Mutating a nanobody against V-type ATP synthase subunit E

The binder covered a largely helical surface of subunit E of a bacterial V-type ATP synthase, where leucines and isoleucines lay among charged side chains. Every complex described here was modelled, so both the structures and the binding outcomes were predictions, not measurements.

Target sequence: MGYRELLQALEEEVGRQVRELQEQARREGQRLLEETRREVAVEREAVLTRERRRFEEEAGRALSRARLEQERGLLGEKRRLLAELRREAEARLPGLGEATLLARLADELVPELGDGPLEFRVDKGQEEYLRQHLSQRHPGLLLRATITGAADRCGGVKVSLAGRQLLDNTLPSRLQKAWPLLEGGIATILFGEGDGGV

Starting nanobody sequence: QVQLVESGGGVVQAGGSLRLSCAASGSTFLYLLWAWYRQAPGNVRRLVAAIASVRGRTNYEDSVRGRFTISRDNAENTVSLQMNSLKPEDTAIYYCNVRYINFLLPYLDSSWGQGTQVTVSS

Folding the sequences together gives this model.
Amino acid sequence: MGYRELLQALEEEVGRQVRELQEQARREGQRLLEETRREVAVEREAVLTRERRRFEEEAGRALSRARLEQERGLLGEKRRLLAELRREAEARLPGLGEATLLARLADELVPELGDGPLEFRVDKGQEEYLRQHLSQRHPGLLLRATITGAADRCGGVKVSLAGRQLLDNTLPSRLQKAWPLLEGGIATILFGEGDGGV
Amino acid sequence: QVQLVESGGGVVQAGGSLRLSCAASGSTFLYLLWAWYRQAPGNVRRLVAAIASVRGRTNYEDSVRGRFTISRDNAENTVSLQMNSLKPEDTAIYYCNVRYINFLLPYLDSSWGQGTQVTVSS
């Protein structure tokens, strides 16, 4: 075996080792790339899942807010209609006062009057009727009472007790006290569906 | 006490029309809400239509909506129910009801009529 043949054998062996090292590096590089791609794919899927959930929750909250706003709008409209009904009822009360009603409203106050001086206030033009009623029904009361008429037609009677306390038995006052009890029944019939109130 | 008198009931063929009327006695009460109810044999009395005395706000049972019209006349203290396109299912005794303020009582009061028969034949 000559010197030249030995050199060729050494060169072939070195070339073989170089190719083996390059192939090993290529395989390791591909494993690293595949592993990185798999890791990125897992992370990407986790991010998408998290963002989808976040978006769905936000959409759900927005829908809930819209439903509440709609319900508030409907409730407000019902309250407005009931308030209009109350205002119209109050406006019609002064026209409903009859003399017999005035007498009944005055009689209701008598047990509460005490012993002091009294000032009765009624609608203008009702003074004489009340005076006659009280003189017949409650003898002696007028000895300590004055009766005055007011231009503002309220319907009914007010009594000032020794200038310190006012008893109000007018139709507007009675309506105001009764309205919370009336409103529920009216709303149930007018709006149906068990909304109950306003 | 408020007394109610219904009128206008009777017998009519399917697709026909009737107008019910109800008048309240007395002008010293504040009438707030008028209603018509009906009761078919073997059933409970159910709301048909209601109308507020002011602004004319109405409510109708679904089965009569668009066919029946409730109206009131505050000057005459009456309520009416115009019933069009009548069906055999509308056969019932119809009752007038009013909710009103009686200023001799602390609460809303109500009164019922005696009822009027409506019969719709096919």
């Amino acid at each position: 075996m000559g010197y030249r043949e030995l050199l060729q054998a050494l060169e072939e062996e070195v070339g073989r080792q170089v190719r083996e090292l390059q192939e090993q590096a290529r395989r390791e590089g591909q494993r690293l790339l595949e592993e990185t791609r798999r890791e990125v794919a897992v992370e990407r899927e986790a991010v998408l899942t998290r963002e989808r959930r976040r978006f769905e929750e936000e959409a759900g909250r927005a829908l809930s807010r819209a439903r509440l706003e709609q319900e508030r709008g409907l409730l407000g409209e019902k309250r407005r209609l009931l308030a209009e009904l109350r205002r119209e009822a109050e406006a019609r009360l002064p026209g409903l006062g009859e003399a017999t009603l005035l007498a009944r409203l005055a009689d209701e106050l008598v047990p509460e009057l005490g012993d002091g001086p009294l000032e009765f206030r009624v609608d203008k033009g009702q003074e004489e009727y009340l005076r006659q009623h009280l003189s017949q029904r409650h003898p002696g009361l007028l000895l300590r009472a004055t009766i005055t008429g007011a231009a503002d037609r309220c319907g009914g009677v007010k009594v000032s007790l020794a200038g310190r306390q006012l008893l109000d038995n007018t139709l507007p006052s009675r309506l105001q006290k009764a309205w919370p009890l009336l409103e529920g029944g009216i709303a149930t019939i007018l709006f149906g569906e068990g909304d109950g109130g306003v | 006490q408020v007394q109610l008198v219904e009128s206008g009931g009777g017998v009519v063929q399917a697709g026909g029309s009737l107008r019910l009327s109800c008048a309240a006695s007395g002008s010293t009460f504040l009438y707030l809400l008028w209603a018509w109810y009906r009761q078919a044999p073997g059933n409970v009395r159910r709301l048909v239509a209601a109308i507020a005395s002011v602004r004319g706000r109405t409510n109708y049972e679904d089965s009569v909506r668009g066919r029946f019209t409730i109206s009131r006349d505050n000057a005459e203290n009456t309520v009416s129910l115009q019933m069009n396109s009548l069906k055999p299912e509308d056969t019932a005794i119809y009752y007038c009801n009013v909710r009103y303020i009686n200023f001799l009582l602390p609460y809303l009061d109500s009164s019922w009529g005696q009822g009027t028969q409506v019969t719709v034949s096919s």

Residues are numbered sequentially along each chain, not by an antibody scheme. At the start, the binder's CDR1 lay against target A89, R92, I186, I189 and L190. CDR2 covered target residues including L81, E84, L85 and L190, while CDR3 reached L93, L101, L171, R174 and L182, among others. Each trial mutated the best design so far, called the reference, and was compared with it.

Trial 1. In terms of predicted binding, S53F in CDR2 with I101E in CDR3 made the binder inferior to the reference. Binder S53 had only grazed target L85 and R92, while I101 had rested on target L182. The variant could not be placed reliably. A charge beside leucine or the added bulk at 53 could have been responsible.

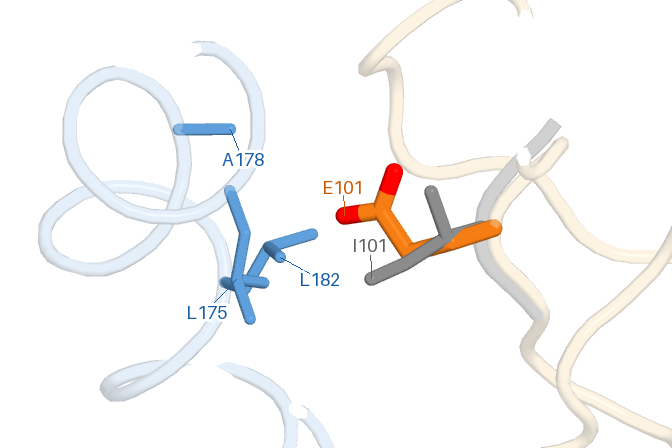
I101E near target L175, A178 and L182, with the variant laid onto the earlier pose (old side chain gray, new one orange, target residues blue). Each close-up shows one of several predicted models, with close polar atoms joined by dashes; some don't hold up in repeat predictions, and the text doesn't count them.

Trial 2. L32V in CDR1 with R99D in CDR3 appeared to impair predicted binding. Binder L32 had contacted target I186, and R99 had lain against I189. No dependable complex emerged. Valine and aspartate both shortened the reach toward these isoleucines, and aspartate also reversed a charge, but the effects could not be separated.

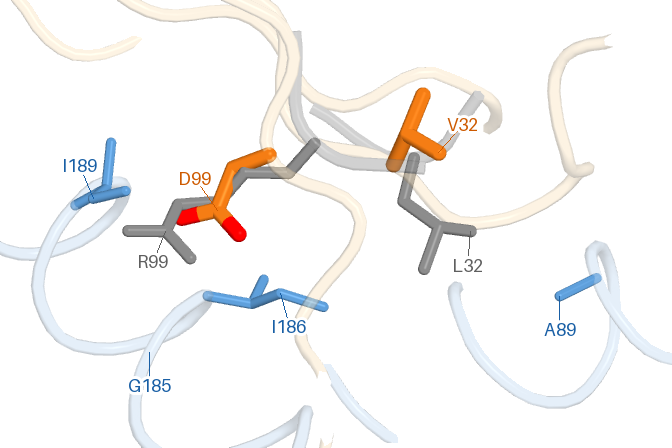
R99D and L32V near target A89, G185, I186 and I189, with the variant laid onto the earlier pose.

Trial 3. With I101R in place, the binder underperformed the reference in the predictions. Isoleucine had met target L182, whereas the arginine variant found no convincing arrangement. Together with trial 1, this suggested that the nonpolar surroundings of position 101 suited neither charge.

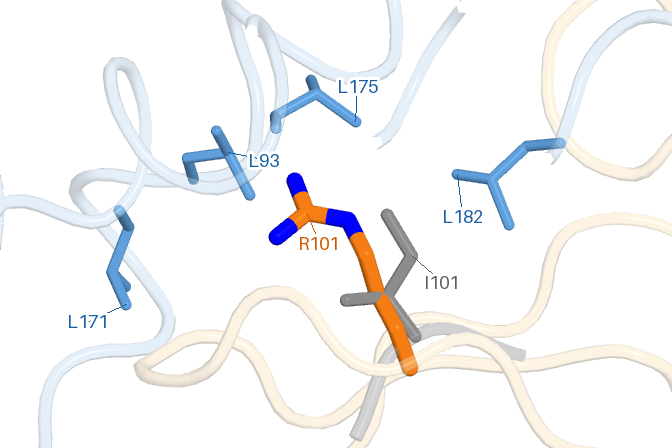
I101R near target L93, L171, L175 and L182, with the variant laid onto the earlier pose.

Trial 4. In silico, L30W in CDR1 greatly raised the expected affinity. Leucine had contacted target A89 and R92; tryptophan lay against L85 and A89, and the pose shifted. Binder S27 gained a hydrogen bond to target E98, and L32 reached L85 and I189. Binder L33 and A52 left target L190, and V54 left E88. The broad indole ring probably covered the helix better, although the gain may have come from the whole rearrangement. This variant became the reference.

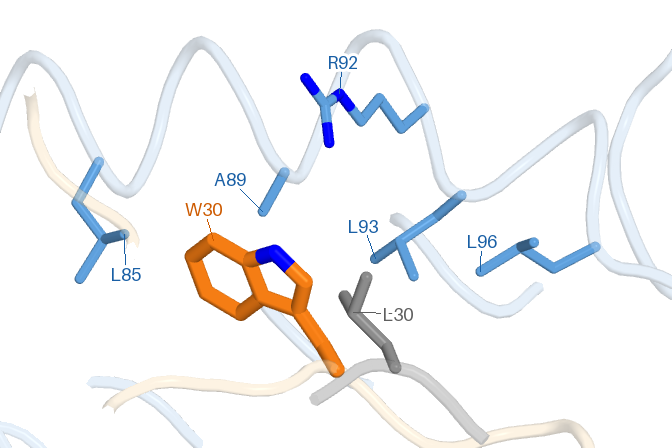
L30W with target L85, A89, R92, L93 and L96.

Trial 5. For predicted binding, L104V in CDR3 left the binder on par with the reference. Valine retained leucine's contacts with target L101 and R104 and the backbone hydrogen bond to R174. A shorter aliphatic side chain seemed sufficient, but the reference kept L104.

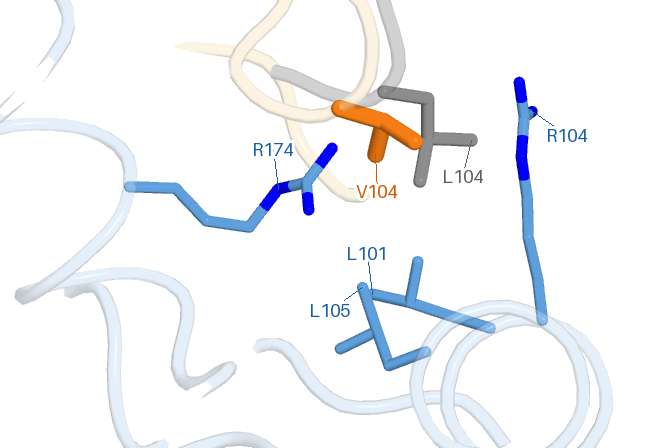
L104V with target L101, R104, L105 and R174.

Trial 6. R99H with F103G, both in CDR3, appeared to have little effect on modelled binding. Histidine contacted target I189 as arginine had. Phenylalanine had engaged target L93 and L175, whereas glycine only brushed L171 and R174. Binder L104 gained contacts with target L105 and L171, perhaps compensating for the missing ring. Neither mutation was kept.

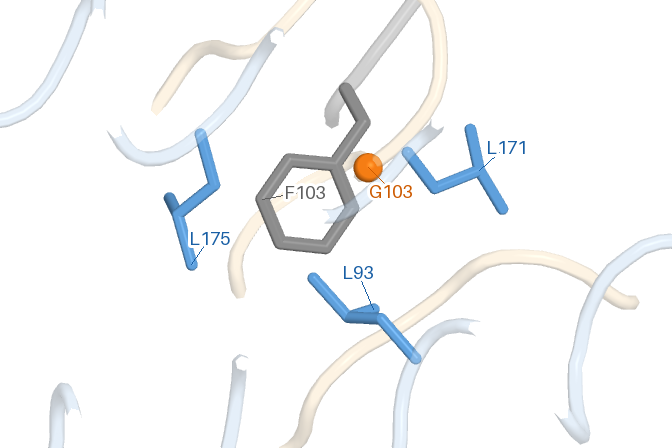
F103G with target L93, L171 and L175.

Trial 7. With Y107D in CDR3, the binder was predicted to match the reference. Tyrosine and aspartate alike only skimmed target L182, which probably explained why exchanging a ring for a charge mattered so little. The reference was unchanged.

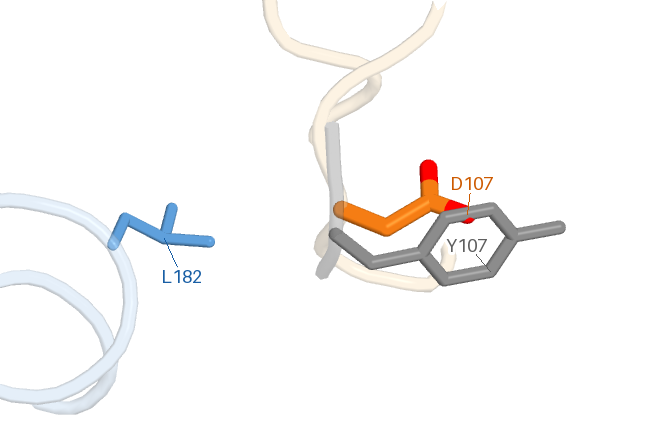
Y107D with target L182.

Trial 8. In silico, F103R with Y107L sharply lowered the expected affinity. Binder F103 had lain against target L93 and L175, with Y107 at the margin of L182. The variant had no reliable placement. Since position 107 had tolerated aspartate, a charge among the leucines around 103 was the likelier cause, though it was not tested alone.

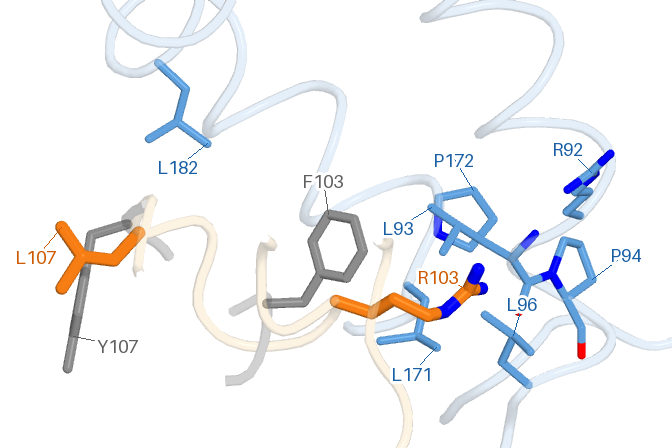
F103R and Y107L near target R92, L93, L96, L171 and L182, with the variant laid onto the earlier pose.

Trial 9. In terms of predicted binding, F103L with Y107S made the binder superior to the reference. Leucine kept phenylalanine's contacts with target L93 and L175, added L171, and formed a backbone hydrogen bond to R174. Serine, like tyrosine, hardly reached L182. Binder W30 also gained target L96, and I101 gained L175. A branched side chain may have fitted among the target's leucines better than a flat ring, but neither mutation was isolated. Both were carried forward.

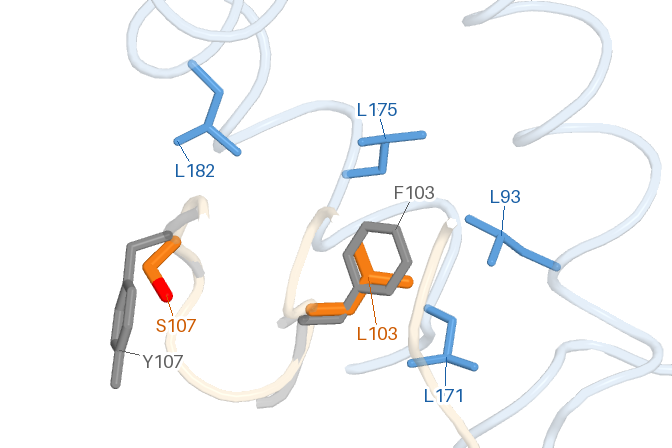
F103L and Y107S with target L93, L171, L175 and L182.

Trial 10. R99K appeared to leave predicted binding unchanged. Lysine lay against target I189 just as arginine and histidine had, suggesting that this contact did not require arginine's guanidinium group. The reference retained R99.

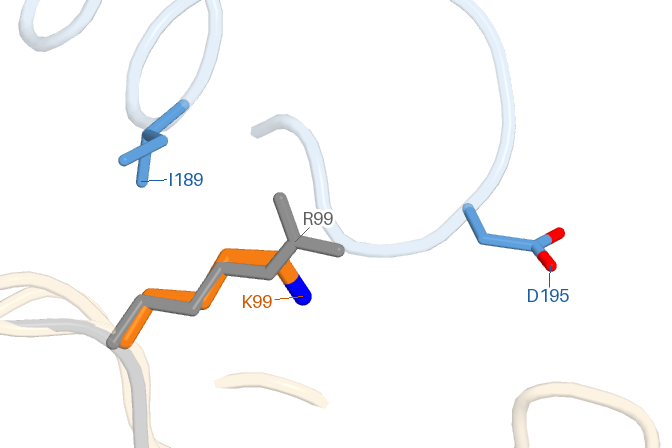
R99K with target I189 and D195.

Trial 11. With T28G in CDR1 and R55G in CDR2, the binder was predicted to outperform the reference. Binder T28 had contacted target L101, and R55 had formed salt bridges with E77 and E84 while resting on L81. The glycines made only glancing contacts. Binder S27 took over the contact with L101, and framework N74 gained a backbone hydrogen bond to target R92. Binder N59 lost its hydrogen bond to the backbone of target G197, and I101 left L175.

The contacts did not clearly explain the gain. Exposed salt bridges often contribute little, and glycine may have let either loop settle more comfortably. The double mutant became the reference.

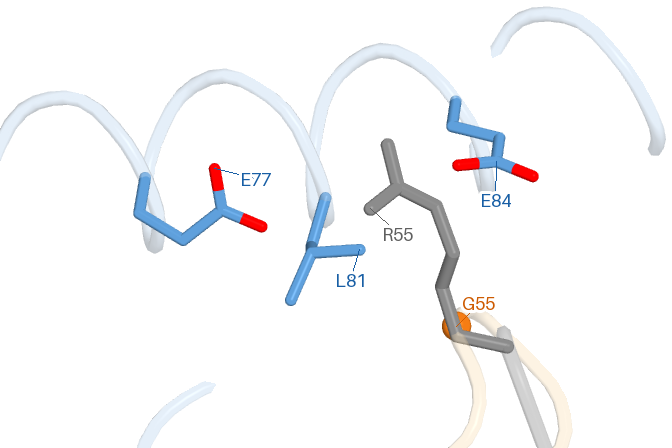
R55G with target E77, L81 and E84.

Trial 12. In silico, L103F with L104S greatly reduced the expected affinity. Binder L103 had engaged target L93, L171 and L175, whereas phenylalanine lay toward A89, R92, L93 and L96. Serine at 104 kept target L101 but lost R104, and both positions lost their backbone hydrogen bonds. Binder W30 gave up L93 and L96, suggesting competition between the two rings. New contacts, including a backbone hydrogen bond from binder L105 to target R174, evidently did not compensate. The pair was discarded.

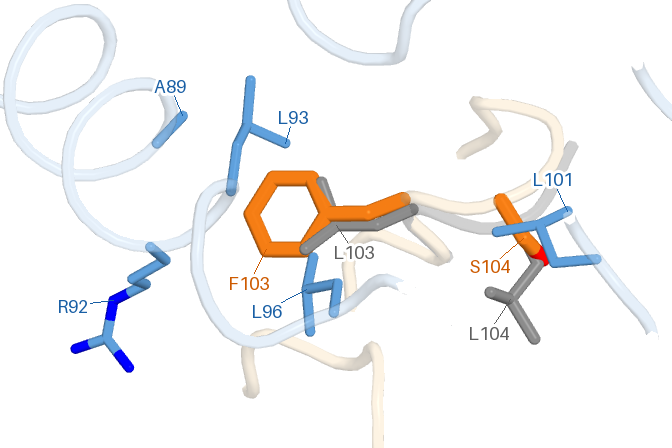
L103F and L104S with target A89, R92, L93, L96 and L101, with the old binder laid onto the new pose.

Trial 13. For predicted binding, I101F made the binder far inferior to the reference. Isoleucine had by then been resting on target I186; phenylalanine also reached L175, A178 and L182, while binder L108 lost L182. The ring may have crowded its neighbour. With glutamate and arginine also faring poorly, position 101 seemed to prefer a compact nonpolar side chain.

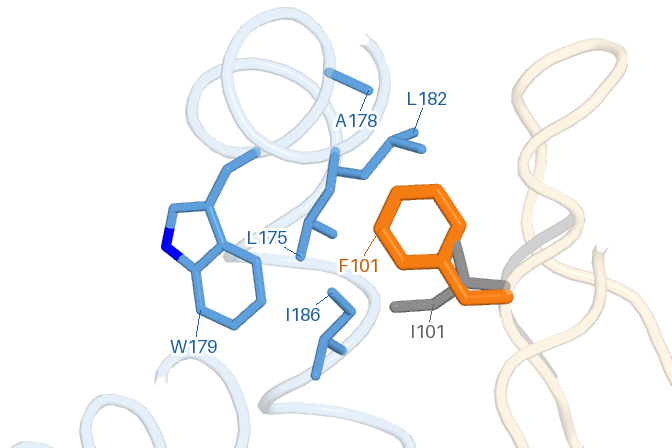
I101F with target L175, A178, W179, L182 and I186.

Trial 14. G28N with A50N in CDR2 appeared to weaken modelled binding. Asparagine at 28, like glycine, only skirted target L101 and L171, but binder S27 lost L101. Binder A50 had grazed target V198, whereas N50 found no consistent partner. Binder R57 gained a hydrogen bond to the backbone of target L190, and I101 regained L175, so the contacts left the decline largely unexplained. Neither mutation was kept.

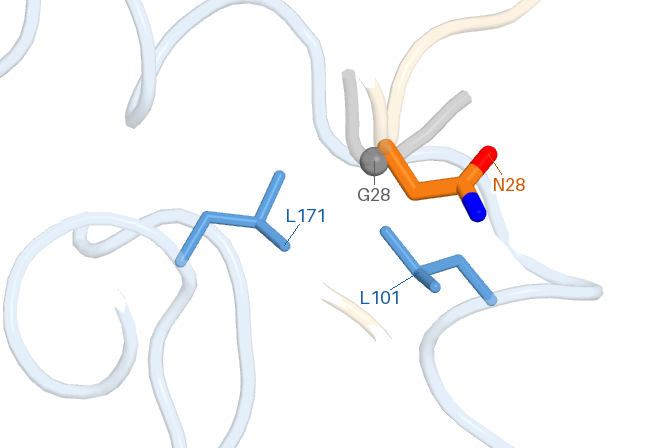
G28N with target L101 and L171.

Trial 15. With G28S and the CDR2 mutation R57H, the binder fell short of the reference in the predictions. Serine reached target L101, which glycine had only brushed, and histidine added L81 to arginine's contact with V198. However, binder S27 lost both L101 and its hydrogen bond to E98. Threonine, asparagine and serine at 28 had each coincided with S27 lacking the L101 contact, hinting that glycine gave it room, although position 28 was never changed alone. The reference stood.

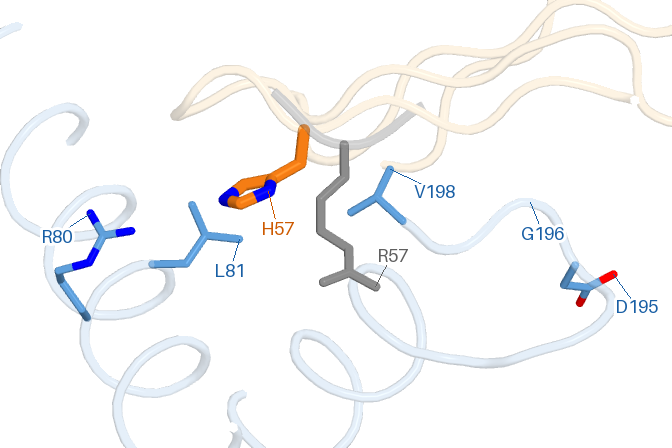
R57H with target R80, L81, D195, G196 and V198.

Trial 16. In silico, N59H in CDR2 with L103S markedly lowered the expected affinity. Binder N59 had scarcely reached target V198, whereas L103 had sat among L93, L171 and L175. No trustworthy complex was obtained. Since glycine at 103 had been tolerated in an earlier design, lost bulk alone was an incomplete explanation; a hydroxyl among leucines, or the histidine, may have contributed.

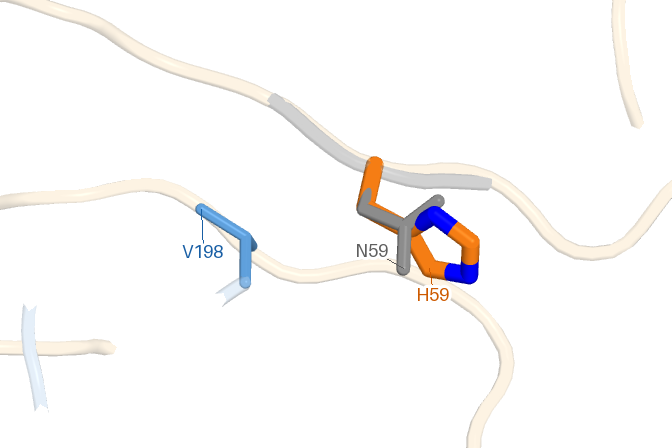
N59H near target V198, with the variant laid onto the earlier pose.

The best design came from trial 11 and carried T28G, L30W, R55G, F103L and Y107S. Its interface was modelled with confidence, and it was predicted to bind far better than the starting nanobody.

Final nanobody sequence: QVQLVESGGGVVQAGGSLRLSCAASGSGFWYLLWAWYRQAPGNVRRLVAAIASVGGRTNYEDSVRGRFTISRDNAENTVSLQMNSLKPEDTAIYYCNVRYINLLLPSLDSSWGQGTQVTVSS

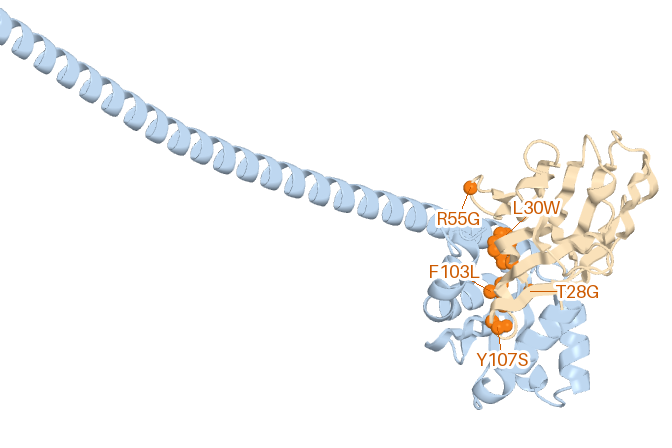
The final complex, with the target pale blue, the binder pale orange and side chains that differ from the start as orange spheres.

The predictions favored a well-fitted, mostly nonpolar interface. Binder position 30 favored tryptophan, which finally spanned target E88, A89, R92, L93 and L96. Position 101 favored isoleucine against I186. The best design placed leucine at 103 among target L93, L171 and L175, and position 104 accepted leucine or valine against L101 and R104, with the backbone at both positions hydrogen bonded to R174. Binder L32, L33 and L108 together covered target I186 and I189, and S27 supplied a hydrogen bond to E98.

Glycines at 28 and 55 were favored as a pair, even at the cost of salt bridges. Position 99 accepted arginine, lysine or histidine, and peripheral 107 accepted tyrosine, aspartate or serine. The predictions argued against a charge or an aromatic ring at 101. On the weaker evidence of paired mutations, they also disfavored arginine or serine at 103, serine at 104, aspartate at 99, valine at 32 and restoring a side chain at 28.